User: The target is a DUF4168 domain-containing protein from Flavobacteriaceae.

Target sequence: MKTFYLSLICCFTLVSSTYSQAREEKAKKKYEAEMDRKQDEYISDFLATIEVDDFQKEIITQSMKSYFEEFKNINMLQVRDVQRQELIQNLDNTHFVDLKAMVSEDTMSKIMDALKGKWKKETNREKKKRLKKEKKKNKN

Starting minibinder: SNEKEEIAIIIVIILQIIYLILLYIKEKILAELAKNDAPPPMGPPPEVQAMLNEIDEINEEIEKLQEETAKTLN

Computed backbone of the complex, before any changes:
Amino acid sequence: MKTFYLSLICCFTLVSSTYSQAREEKAKKKYEAEMDRKQDEYISDFLATIEVDDFQKEIITQSMKSYFEEFKNINMLQVRDVQRQELIQNLDNTHFVDLKAMVSEDTMSKIMDALKGKWKKETNREKKKRLKKEKKKNKN
Amino acid sequence: SNEKEEIAIIIVIILQIIYLILLYIKEKILAELAKNDAPPPMGPPPEVQAMLNEIDEINEEIEKLQEETAKTLN
């Protein structure tokens, strides 16, 4: 009788552990997928605002995605804030060496602003207001 | 029945209670993670990364408890 109860307890533990792992994996995958989707949308919206050819847009996209991945990896490290900031600064100084050679200094500055969260997508209301203003200007 | 078997059952019950507490904490953290519906483009913020780290720590504690339970049942 006591052996039977221990067996039930062990079975409960295994089922609970399996359920918890499945739920954890699902929650983590959902969060990561939404983060990737938001990141892709942000990069796409940003690139629509700069005047570069399609070849440069693809290179910039891959460079921005690579930067976000490295930034994420640094933030996952369990290190002191001072060391983390040093790693981020090193990333900022070294990651874009090749890209800087391919784009204008103005374009590179805009890319850095977007990566640091200083760029915001224009709202539909702001876009409509700007286009209306441009139309009036052109009539003159 | 012998005292040694009864002590082992008590130990297993205590380990299962601790395990359920850890599962409860993990489920609360997962529920809080699900509320983060607008992640920033640069990756998880520090508070979300802390939640992910705490889940990993709980998983390590659970693994340790499962080993202790198996040892006690042996």

Expert: Every structure and effect on binding here is a computed prediction, not a measurement.

User: Does editing the binder's Ala34 to Asp give better affinity?

Expert: Yes, predicted affinity is better. Ala34, in the first helix, has no steady target contact, whereas Asp forms a salt bridge with target Arg23. That charge pairing probably explains the gain, though binder Pro41 also settles against target Gln39. This candidate becomes the current lead.

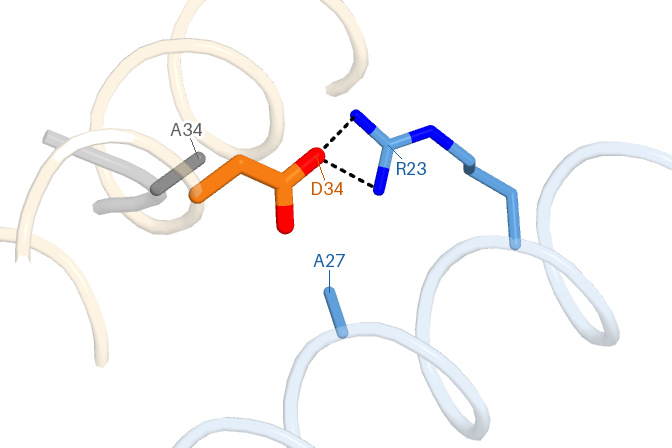
Ala34 to Asp, with the old side chain gray, the new one orange, and target Arg23 and Ala27 blue. Only one of the repeated predictions is pictured each time, with dashes for its possible hydrogen bonds; the text goes by what most predictions agree on, which may be fewer bonds.

User: True or false: the Glu27 to Lys candidate binds about as well as the current lead.

Expert: False; it is predicted to bind far worse. Glu27, in the first helix, lies against target Arg23 and forms a salt bridge with it. Lys leaves no reliable bound structure, plausibly because the positive charges repel. Glu27 stays.

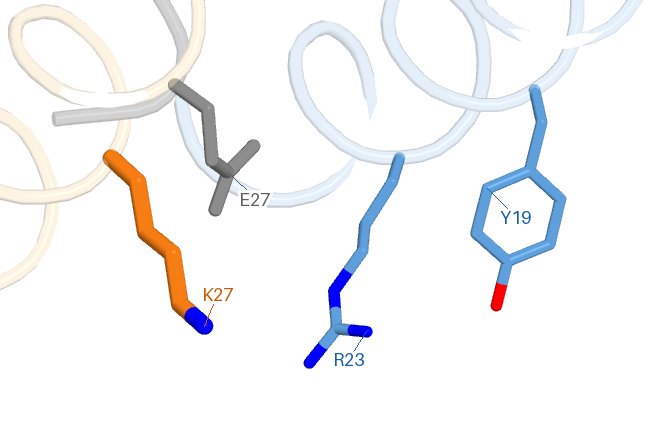
Glu27 to Lys, with target Tyr19 and Arg23.

User: How does binder Tyr19 to Ile stack up against the current lead?

Expert: Ahead on predicted binding. In the first helix, Tyr19 touches target Thr13 and Ser17 and hydrogen-bonds to the serine. Ile keeps only Thr13, but binder Gln16, Leu23 and Met42 now reach target Cys10, Ser17 and Lys116, respectively. The smaller side chain may let the helices sit closer. Ile19 is carried forward.

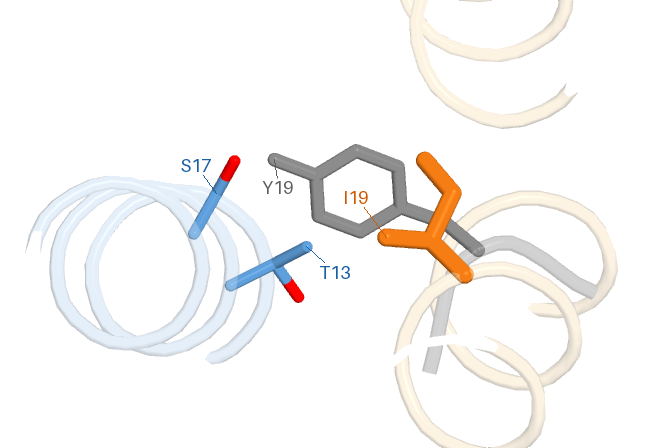
Tyr19 to Ile, with target Thr13 and Ser17.

User: Is binding worse or better with Asn36 to Ala plus Leu52 to Tyr?

Expert: Better, as modelled. In the binder's loop, Asn36 only grazes target Tyr31, while Ala rests against it. In the second helix, Tyr52 keeps leucine's contact with target Lys28 and adds a hydrogen bond to target Glu32, which a leucine side chain cannot make. The backbone of binder Asp37 also bonds to Tyr31, while binder Pro39 leaves target Tyr31 and Met35. Both edits are kept, though neither can be credited alone.

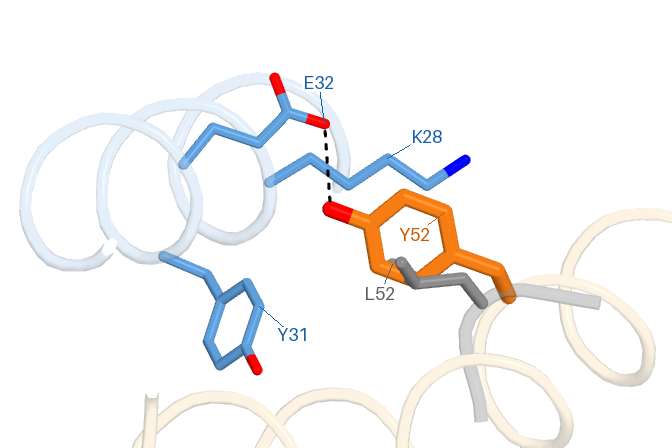
Leu52 to Tyr, with target Lys28, Tyr31 and Glu32.

User: Is Lys26 to Glu tolerated without loss of affinity?

Expert: No, predicted affinity falls sharply. Lys26, in the first helix, hydrogen-bonds to target Ser20 and lies along target Glu24 in a salt bridge. With Glu, the binder cannot be placed confidently, likely because one acid would face another. Lys26 stays.

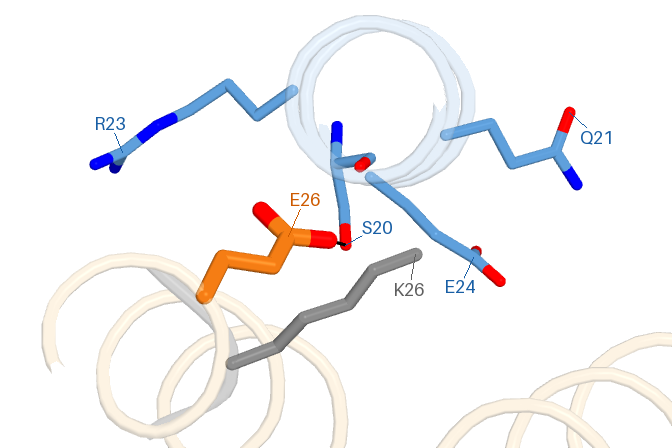
Lys26 to Glu, with target Ser20, Gln21, Arg23 and Glu24.

User: Does Leu20 to Phe with Val48 to Ala improve affinity?

Expert: No, computed affinity is poorer. Position 20 in the first helix still touches target Phe12 and Thr13, and position 48 in the second still touches target Tyr31. Elsewhere, binder Ile13 and Ile19 lose target Ile9 and Thr13, and Asp37 loses its bond to Tyr31, though the backbone of binder Ala38 gains one to target Lys38. This pair alone cannot show which edit is responsible, and neither is kept.

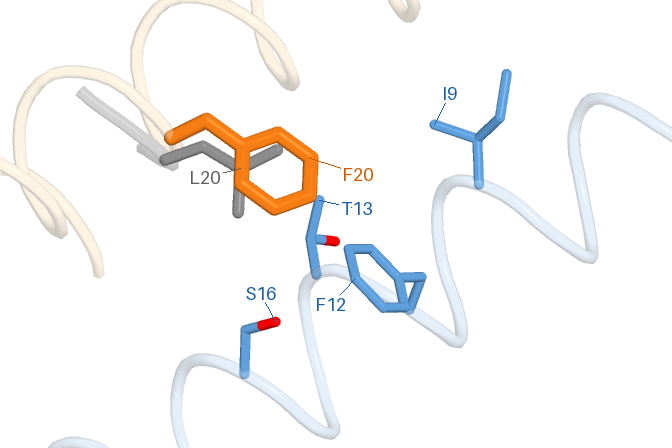
Leu20 to Phe in the paired candidate, with target Ile9, Phe12, Thr13 and Ser16.

User: True or false: Leu20 to Phe alone binds about as well as the current lead.

Expert: True, the predictions are about equal. Both hydrophobic side chains cover target Phe12 and Thr13, although binder Ile13 slips off target Ile9. The ring seems to fit without adding anything, so Leu20 stays.

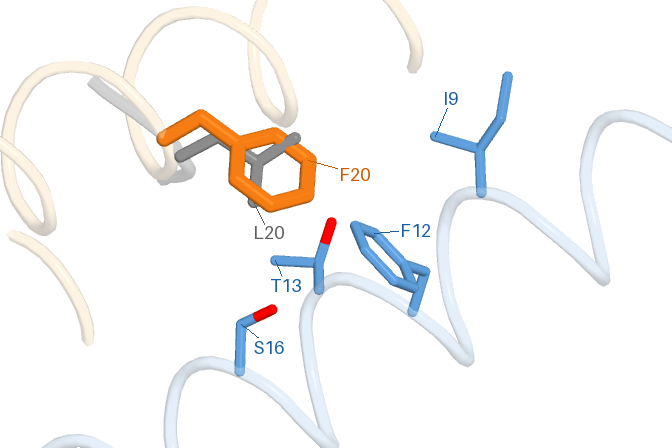
Leu20 to Phe alone, with target Ile9, Phe12, Thr13 and Ser16.

User: How does Lys26 to His compare with the current lead?

Expert: Far behind in predicted binding, with no dependable bound arrangement. Histidine is shorter and mostly uncharged, so it probably cannot replace lysine's links to target Ser20 and Glu24. The edit is dropped.

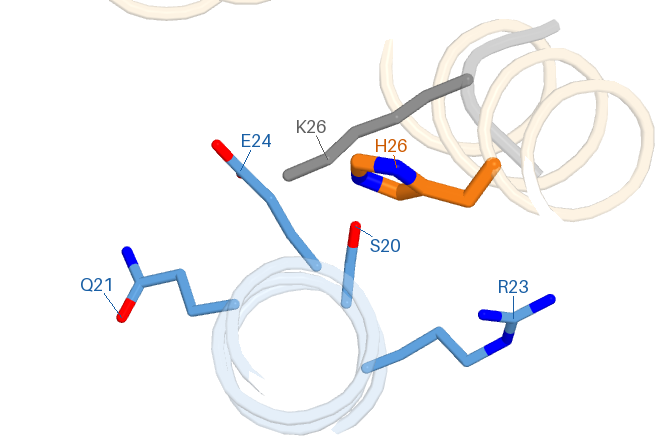
Lys26 to His, overlaid on the current lead's pose, with target Ser20, Gln21, Arg23 and Glu24.

User: Is binding worse or better with Ala38 to Leu?

Expert: Worse, by prediction. This loop alanine sits against target Tyr31, Glu34 and Met35. Leu keeps those and adds target Lys38, but binder Pro40 loses that lysine, and the hydrogen bonds from binder Asp37 and Tyr52 disappear. The extra bulk may displace its neighbours. Ala38 stays.

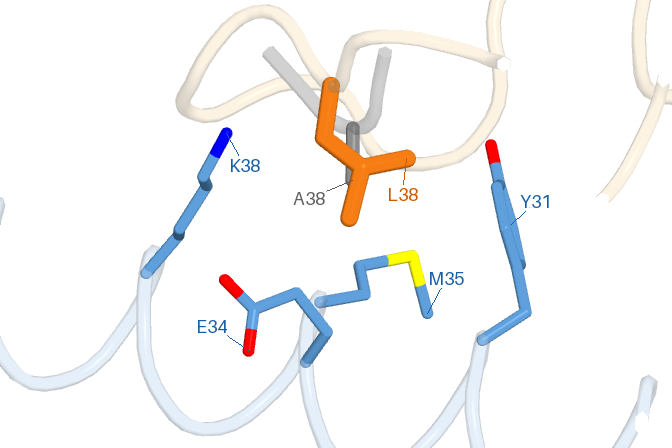
Ala38 to Leu, with target Tyr31, Glu34, Met35 and Lys38.

User: Can the binder take Lys26 to Gln without losing affinity?

Expert: No, a large loss is predicted, and the complex becomes uncertain. Gln can hydrogen-bond but has no charge to pair with target Glu24. Taken with Glu and His, this suggests the position needs a long, positive side chain. Lys26 remains.

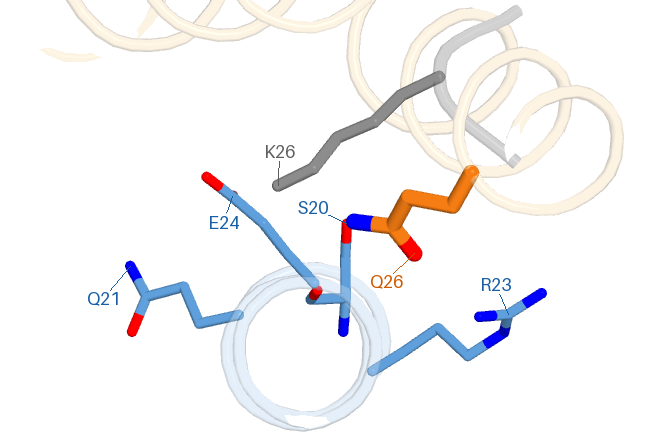
Lys26 to Gln, overlaid on the current lead's pose, with target Ser20, Gln21, Arg23 and Glu24.

User: Does Val12 to Ile give better affinity?

Expert: No, expected affinity is about equal. Either residue in the first helix meets target Leu6, so the added carbon finds no new partner. Binder Ile9 and Ile13 lose their contacts with target Leu6 and Ile9, at no evident cost. Val12 stays.

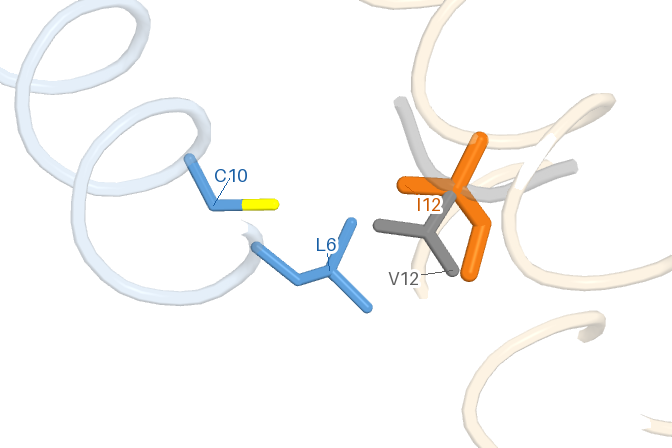
Val12 to Ile, with target Leu6 and Cys10.

User: True or false: Val48 to Ala alone leaves binding about the same.

Expert: False; modelled binding is worse. Ala still touches target Tyr31, but may support the ring less well than branched Val. Binder Asp37 loses its bond to that tyrosine, and binder Ile9 and Ile13 lose packing, though Ala38 and Pro39 in the loop gain some. This edit probably explains the earlier loss alongside Leu20 to Phe. Val48 stays.

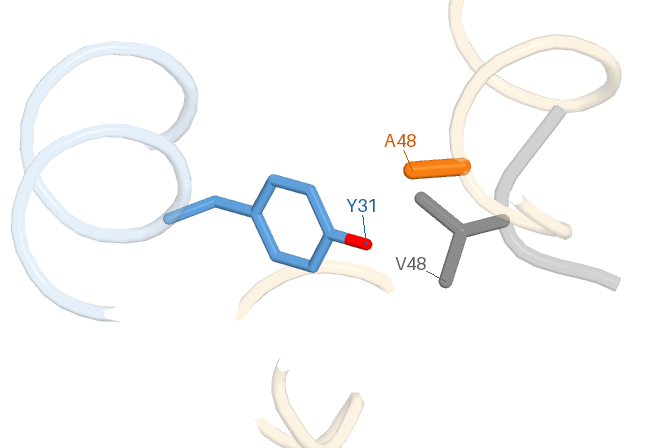
Val48 to Ala, with target Tyr31.

User: Where does Glu27 to Leu stand against the current lead?

Expert: Behind it on predicted binding. Leu trades the salt bridge with target Arg23 for packing against target Tyr19 and Ser20. Binder Leu33 also loses target Ala27, Lys28 and Tyr31, while Pro39 and Met42 in the loop gain contacts. Removing the negative charge appears costly, and reversing it more so. Glu27 remains.

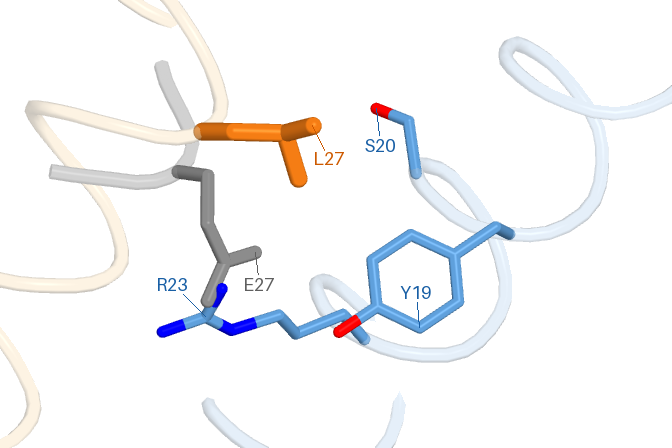
Glu27 to Leu, with target Tyr19, Ser20 and Arg23.

User: Is binding worse or better with Pro41 to Ile?

Expert: Better, as computed. Both loop residues nestle against target Tyr42, Phe68 and Gly117. The backbone hydrogen bond to target Gln39 passes from position 41 to binder Pro40, and binder Pro44 exchanges target Met35 for Met76. Ile may fill this aromatic patch better or let the loop resettle; the contacts do not say which. Ile41 joins the current lead.

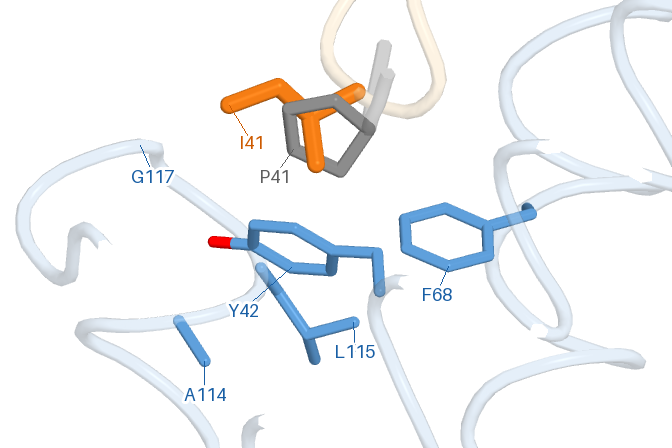
Pro41 to Ile, with target Tyr42, Phe68, Ala114, Leu115 and Gly117.

User: Are Ala38 to Phe and Tyr52 to Leu tolerated together?

Expert: No, predicted affinity drops steeply. Phe38 keeps alanine's partners and adds a backbone hydrogen bond to target Lys38. Leu52 holds target Lys28 but loses target Met76 and the bond to Glu32. Binder Leu33 leaves Lys28, and binder Ala36 and Asp37 leave target Tyr31. Loop crowding and the missing tyrosine could both contribute. Neither edit is kept.

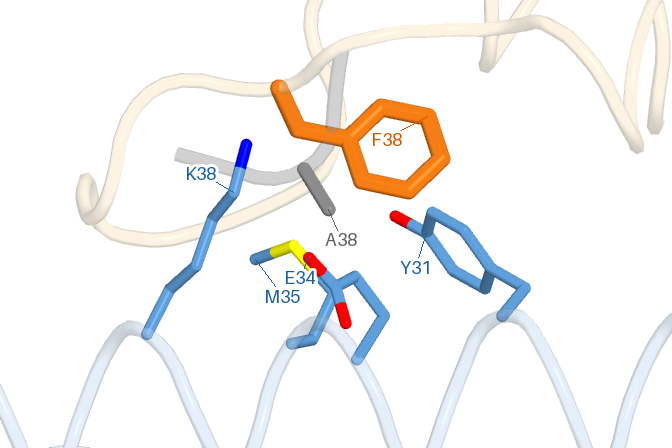
Ala38 to Phe, with target Tyr31, Glu34, Met35 and Lys38.

User: Does Thr72 to Ile give better affinity than the current lead has?

Expert: No, predicted affinity is about equal. Near the end of the second helix, neither residue makes lasting contact with the target, which likely explains the result. Thr72 stays.

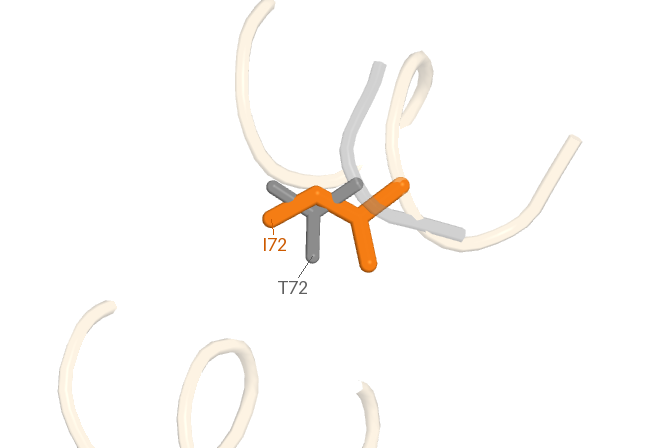
Thr72 to Ile, with no target residue near enough to draw.

User: Which candidate is best overall, and what does this target want from a binder?

Expert: The best carries Tyr19 to Ile, Ala34 to Asp, Asn36 to Ala, Pro41 to Ile and Leu52 to Tyr. It is predicted to bind far better than the start, with a confidently modelled interface.

Its sequence: SNEKEEIAIIIVIILQIIILILLYIKEKILAELDKADAPPIMGPPPEVQAMYNEIDEINEEIEKLQEETAKTLN

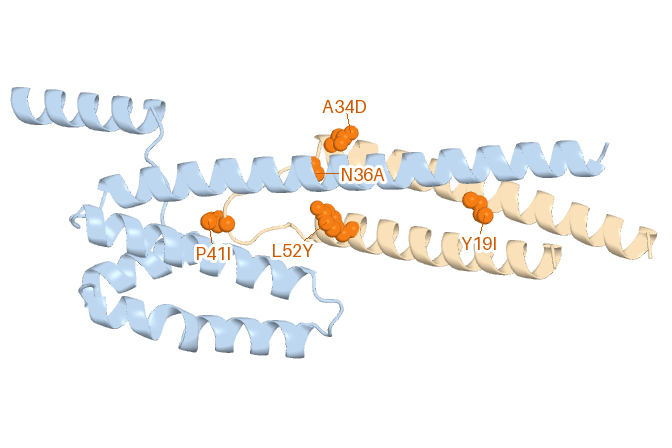
The final complex, with the target pale blue, the binder pale orange and side chains that differ from the start as orange spheres.

The predictions favor matched charges along the binder's first helix: Lys26 facing target Glu24, and Glu27 and Asp34 facing target Arg23. Earlier in that helix, they prefer Ile to Tyr at 19, and accept Val or Ile at 12 and Leu or Phe at 20.

In the loop and second helix, they favor small Ala38 and branched Val48 against target Tyr31, and hydrophobic Ile41 against target Tyr42 and Phe68. Ala36 and Tyr52 are favored as a pair, with the tyrosine bonding to target Glu32.

They argue against neutralizing or reversing the charges at 26 and 27, adding bulk at 38, or shrinking Val48.